User: The target is a ribosomal subunit interface protein from Candidatus Komeilibacteria: MEYQVYSKNVFVTDSLSEYLRMKMAHIDKLSVNPIACRVDVSRDAHHRKGEVFRIEINMTVPNRLLRIVEVQSDMRAAIDIATDKLLEQLKKYKSKAIDLRRGFSRLFKRQRRNSR

The starting nanobody is: QVQLVESGGGVVQPGRSLRLSCAASGSISNIRSMGWYRQAPGKQRELVASISIRDGSTNYADSVKGRFTISRDNSKNTMYLQMNSLKPEDTAVYYCYADDVRPLGEGVLRFTTYWGQGTQVTVSS

Where do they meet?

Reply: Mainly along the target's first strand and a neighbouring helix. Numbering runs sequentially along each chain. The binder's CDR3 pairs with the strand through backbone hydrogen bonds from Gly107, Leu109, Phe111 and Thr113 to target Ser7, Val5, Tyr3 and Met1, respectively. On the helix, binder Asp99 forms a salt bridge with target Arg21, while framework residues reach target Asp28 and Lys29. All structures and binding outcomes here are computed, not measured.

User: What does p.Gly107Lys do in CDR3?

Reply: Predicted binding is essentially unchanged, so the starting design remains the current lead. Like glycine, lysine hydrogen-bonds to target Ser7 through its backbone, and the added side chain finds no partner. Elsewhere, binder Thr112 and Trp115 lose packing against target Glu2 and Asp28.

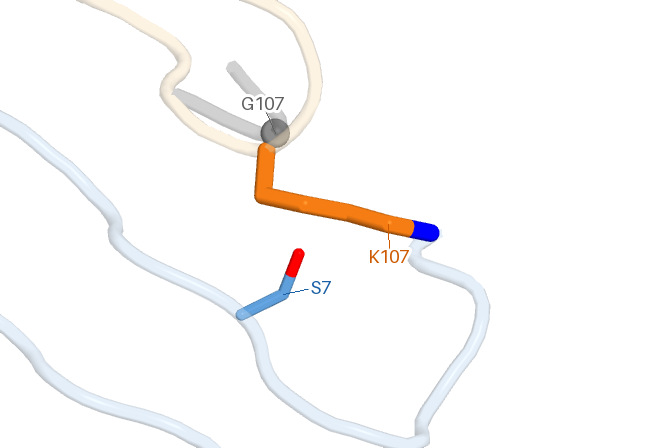
The p.Gly107Lys swap beside target Ser7, with the old side chain gray, the new one orange and target residues blue. Each close-up shows one of several predicted models, with close polar atoms joined by dashes; the text counts only contacts that most of the models share.

User: How about p.Arg110Phe + p.Thr112Leu?

Reply: This variant is a far poorer predicted binder. In the current lead, Arg110 lies against target Glu2 and Gln4, and Thr112 hydrogen-bonds to Glu2. Greasy replacements plausibly suit this polar patch badly, but the variant cannot be placed reliably, and neither swap can be blamed alone.

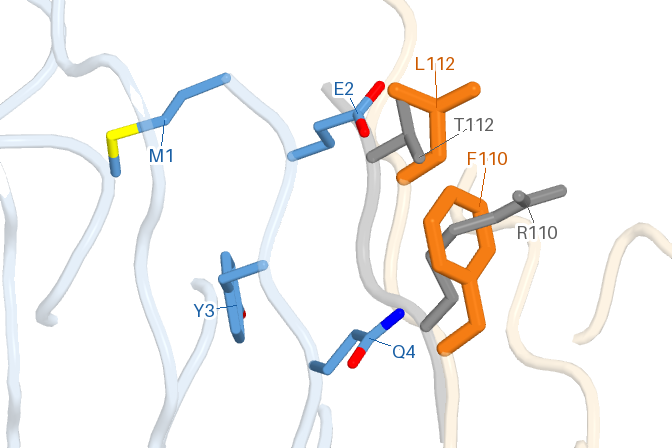
The p.Arg110Phe + p.Thr112Leu swaps with target Met1, Glu2, Tyr3 and Gln4.

User: And p.Phe111Ala?

Reply: It is predicted to bind much more weakly. The binder's phenylalanine rests against target Tyr3, Val5 and Ser17, between strand and helix. Alanine's methyl group probably leaves that space underfilled, though the resulting complex is too uncertain to show it.

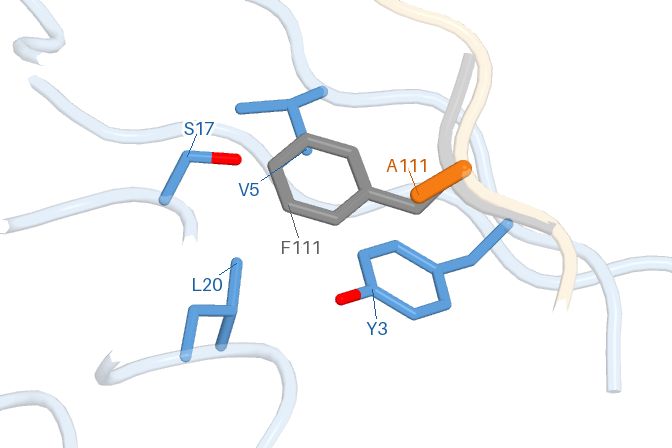
The p.Phe111Ala swap with target Tyr3, Val5, Ser17 and Leu20.

User: What happens with p.Thr113Tyr?

Reply: It underperforms in silico. Binder Thr113 sits at the end of the paired stretch, bonding to target Met1 through its backbone. Tyrosine could in principle do the same, and with no dependable structure, the contacts do not explain the loss.

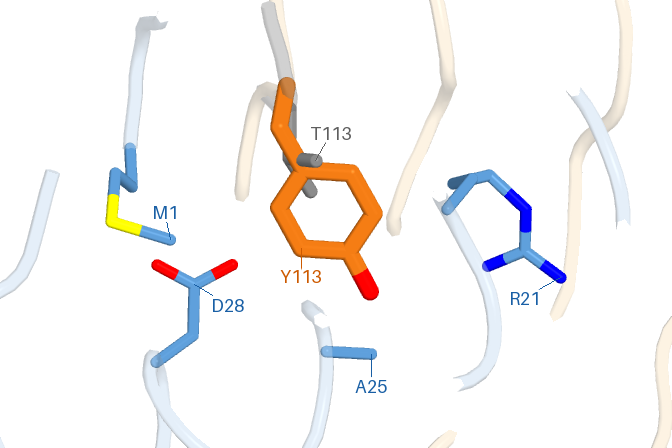
The p.Thr113Tyr variant laid onto the earlier design's pose, with target Met1, Arg21, Ala25 and Asp28.

User: And p.Thr113Leu at the same position?

Reply: Leucine also makes a poorer predicted binder, again with an uncertain placement. Threonine is small and branched at its beta carbon, which favors an extended strand. Both replacements give up those features, possibly unsettling the pairing with target Met1.

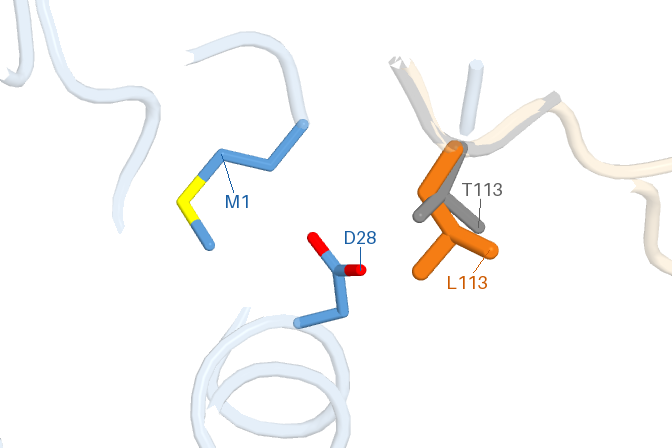
The p.Thr113Leu variant laid onto the earlier design's pose, with target Met1 and Asp28.

User: What about p.Val108Leu + p.Thr112Ile?

Reply: The pair is predicted to bind more weakly. Binder Val108 normally touches target Tyr6, and leucine changes its shape. Isoleucine keeps Thr112's branching but lacks the hydroxyl for bonding to target Glu2. Either change could matter, and no trustworthy model of the complex emerges.

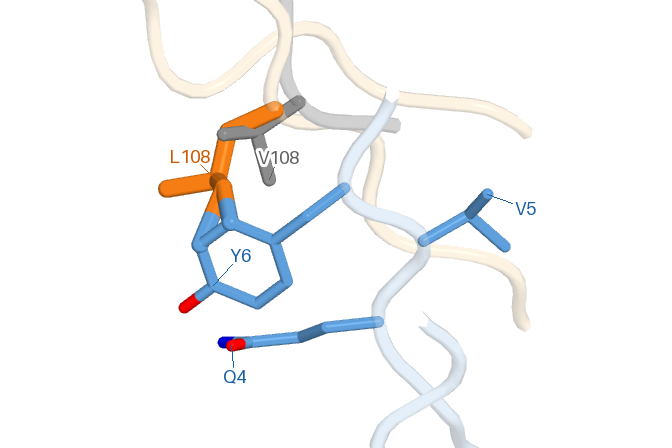
The p.Val108Leu swap with target Gln4, Val5 and Tyr6.

User: How does p.Phe111Asn + p.Thr113Trp fare?

Reply: It underperforms heavily in silico. Asparagine puts a polar amide where phenylalanine meets target Tyr3 and Val5, while tryptophan adds bulk near target Met1. Both echo earlier losses at these positions, but their shares cannot be separated, and the binding arrangement is unresolved.

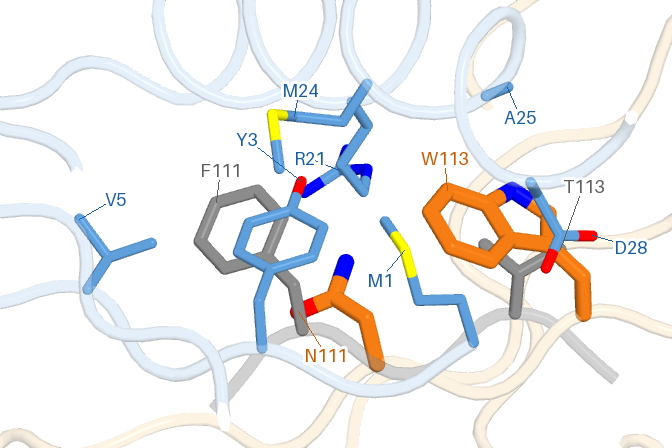
The p.Phe111Asn + p.Thr113Trp swaps with target residues including Met1, Tyr3, Val5 and Arg21.

User: What does p.Gly107Gln do?

Reply: It performs about as well as the current lead in silico and is not kept. Glutamine preserves the backbone bonding to target Ser7 and also leans against that residue, while binder Thr112 loses its hydrogen bond to target Glu2. As with lysine, the backbone seems to do the work here.

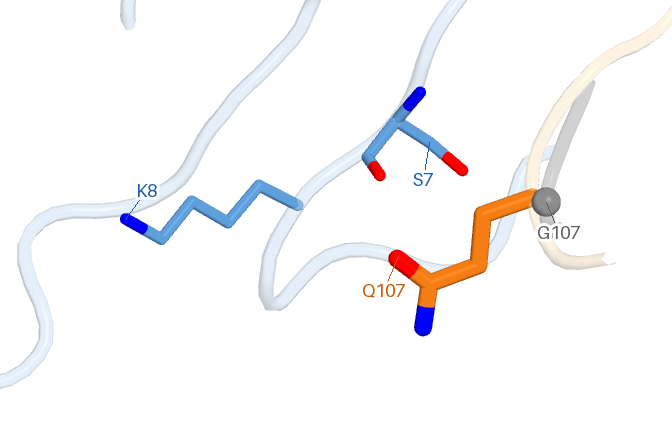
The p.Gly107Gln swap with target Ser7 and Lys8.

User: And p.Arg110His?

Reply: The variant is a poorer predicted binder. Arginine stretches across target Glu2 and Gln4, whereas histidine is shorter and mostly uncharged. Losing reach and positive charge near the glutamate is a reasonable explanation, although histidine's own contacts cannot be established.

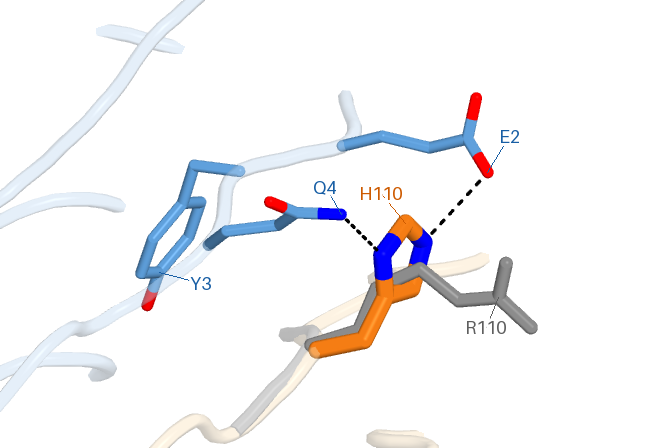
The p.Arg110His swap with target Glu2, Tyr3 and Gln4.

User: What about p.Leu104Phe, earlier in CDR3?

Reply: It is predicted to bind far more weakly. Binder Leu104 nestles against target Gln4. A rigid ring might fit badly there or disturb the loop, but the modelled complex is unreliable, and that modest contact does not explain so large a drop.

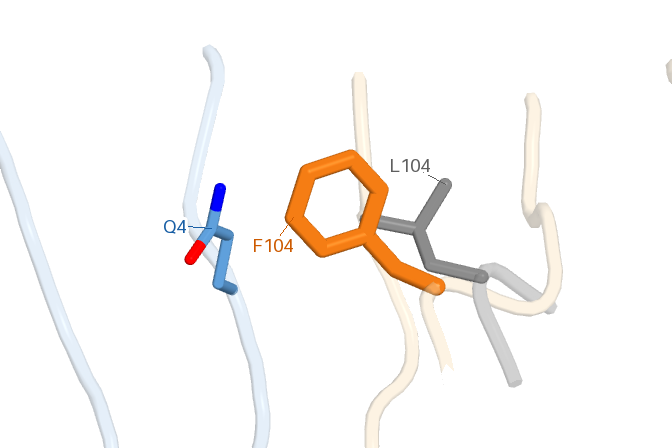
The p.Leu104Phe swap beside target Gln4.

User: How does p.Gly107Arg + p.Phe111Leu compare?

Reply: It outperforms the starting design in silico and becomes the current lead. Arg107 keeps the backbone bonding to target Ser7. Leu111 keeps the backbone bond to target Tyr3 and the packing against Tyr3 and Val5, but no longer touches Ser17. Binder Arg32 gains a salt bridge to target Glu18, and binder Arg110 gains one to Glu2 while leaving Gln4. Neither swap is isolated, but position 111 apparently needs no aromatic ring if enough hydrophobic bulk remains.

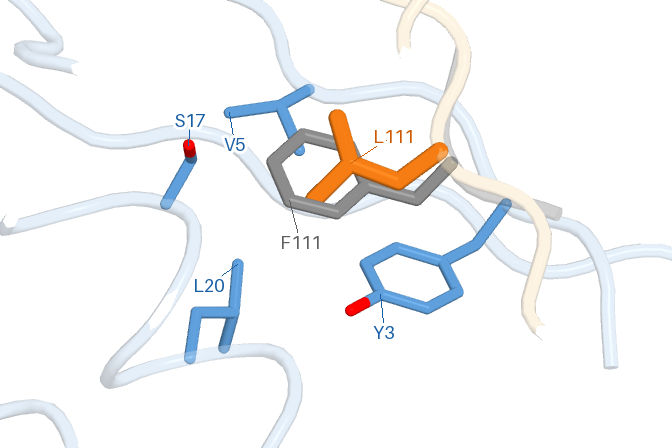
The p.Phe111Leu swap with target Tyr3, Val5, Ser17 and Leu20.

User: What does p.Asp99Phe do on that background?

Reply: It is predicted to bind much more tightly and takes over as the current lead. Aspartate forms a salt bridge with target Arg21 but also sits near the like-charged Glu18. Phenylalanine instead lies against target Ser17 and Arg21. Removing the repulsion and covering the helix surface probably outweigh the lost bridge. In CDR1, Ser33 gains a hydrogen bond to target Glu18, while Arg32 loses its links to Ser17 and Glu18.

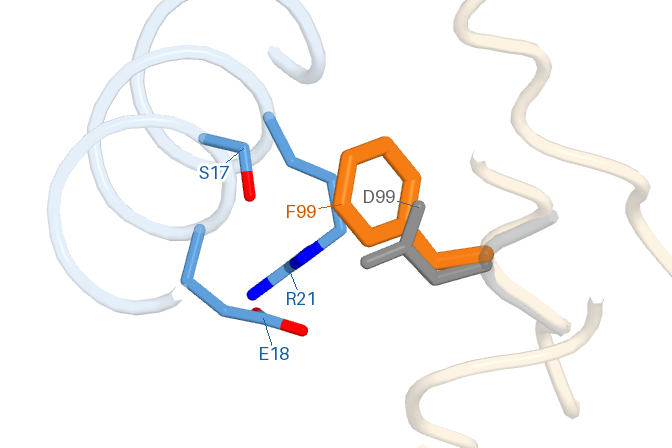
The p.Asp99Phe swap with target Ser17, Glu18 and Arg21.

User: And p.Ser33Glu in CDR1?

Reply: This one underperforms the current lead in silico. Glutamate gains a salt bridge to target Arg21, but replaces serine's hydrogen bond to target Glu18 with a close approach of negative charges. As at position 99, reaching Arg21 with an acid seems not to repay that cost.

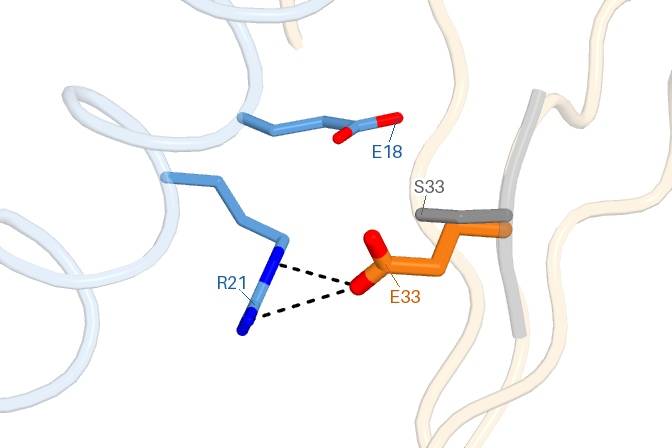
The p.Ser33Glu swap with target Glu18 and Arg21.

User: What about p.Phe99Leu + p.Arg107Gly?

Reply: Together they give a much poorer predicted binder. Leu99 still touches target Ser17 and Arg21, and Gly107 keeps the backbone bonding to Ser7 without arginine's packing. Binder Trp115 loses contact with target Asp28, although new contacts appear elsewhere, including binder Arg54 with target Asp14. Position 107's earlier tolerance points toward the missing ring at 99, which could stack on Arg21, but this variant cannot separate the swaps.

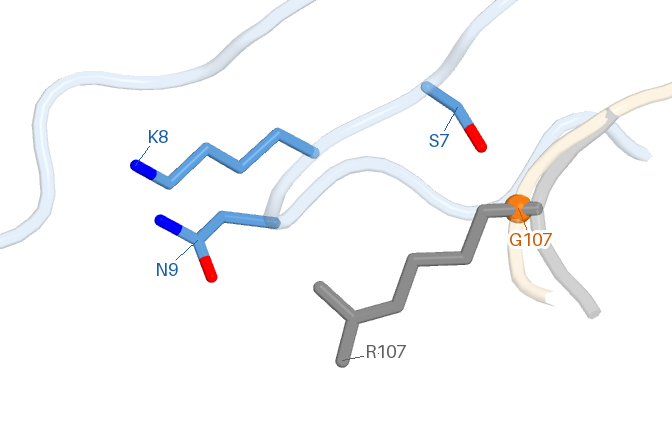
The p.Arg107Gly swap with target Ser7, Lys8 and Asn9.

User: How does p.Val108Ile + p.Leu109Ile fare?

Reply: Predicted binding stays about level, so the current lead stands. Ile108 touches target Tyr6 as valine does. Ile109 retains the backbone bond to target Val5 and the contact with Val12, adding side-chain contact with Val5, while binder Leu111 reaches target Ser17. These similar hydrophobic residues appear to do the same job.

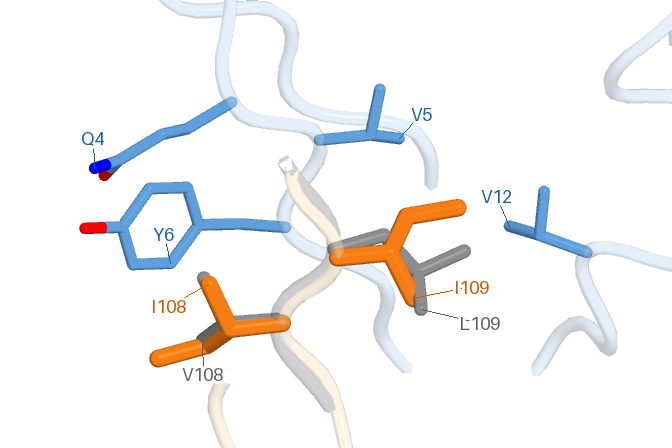
The p.Val108Ile + p.Leu109Ile swaps with target Gln4, Val5, Tyr6 and Val12.

User: Which design is best overall?

Reply: The one carrying p.Asp99Phe + p.Gly107Arg + p.Phe111Leu, a far better predicted binder than the start, with a confidently modelled interface: QVQLVESGGGVVQPGRSLRLSCAASGSISNIRSMGWYRQAPGKQRELVASISIRDGSTNYADSVKGRFTISRDNSKNTMYLQMNSLKPEDTAVYYCYAFDVRPLGERVLRLTTYWGQGTQVTVSS

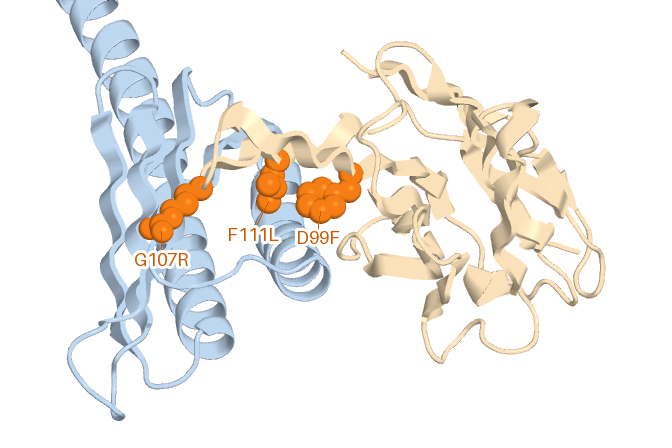
The whole final complex, with the target pale blue, the binder pale orange and side chains that differ from the start as orange spheres.

User: What does this target want from a binder?

Reply: The predictions favor a CDR3 that pairs with the target's first strand through the backbones of binder positions 107, 109, 111 and 113. Position 107 tolerates varied side chains. Positions 108 and 109 suit branched hydrophobic residues against target Tyr6 and Val12, and 111 needs a sizeable hydrophobic one against Tyr3 and Val5. Leu104, Arg110 and Thr113 are best retained. So, tentatively, is Thr112 beside target Glu2, though it is only changed in pairs.

On the helix, the predictions favor phenylalanine at binder position 99 against target Ser17 and Arg21, and a small hydrogen-bonding residue at 33 facing Glu18. In the final model, binder Arg32 and Arg54 also pair with target Asp14, Tyr37 and Tyr97 bond to Arg21, and Trp115 meets Asp28, though no swap tests them.

The changes to avoid are acids near target Glu18 and, on the binder, small or polar residues at 111, larger ones at 113, phenylalanine at 104 and loss of the long positive side chain at 110.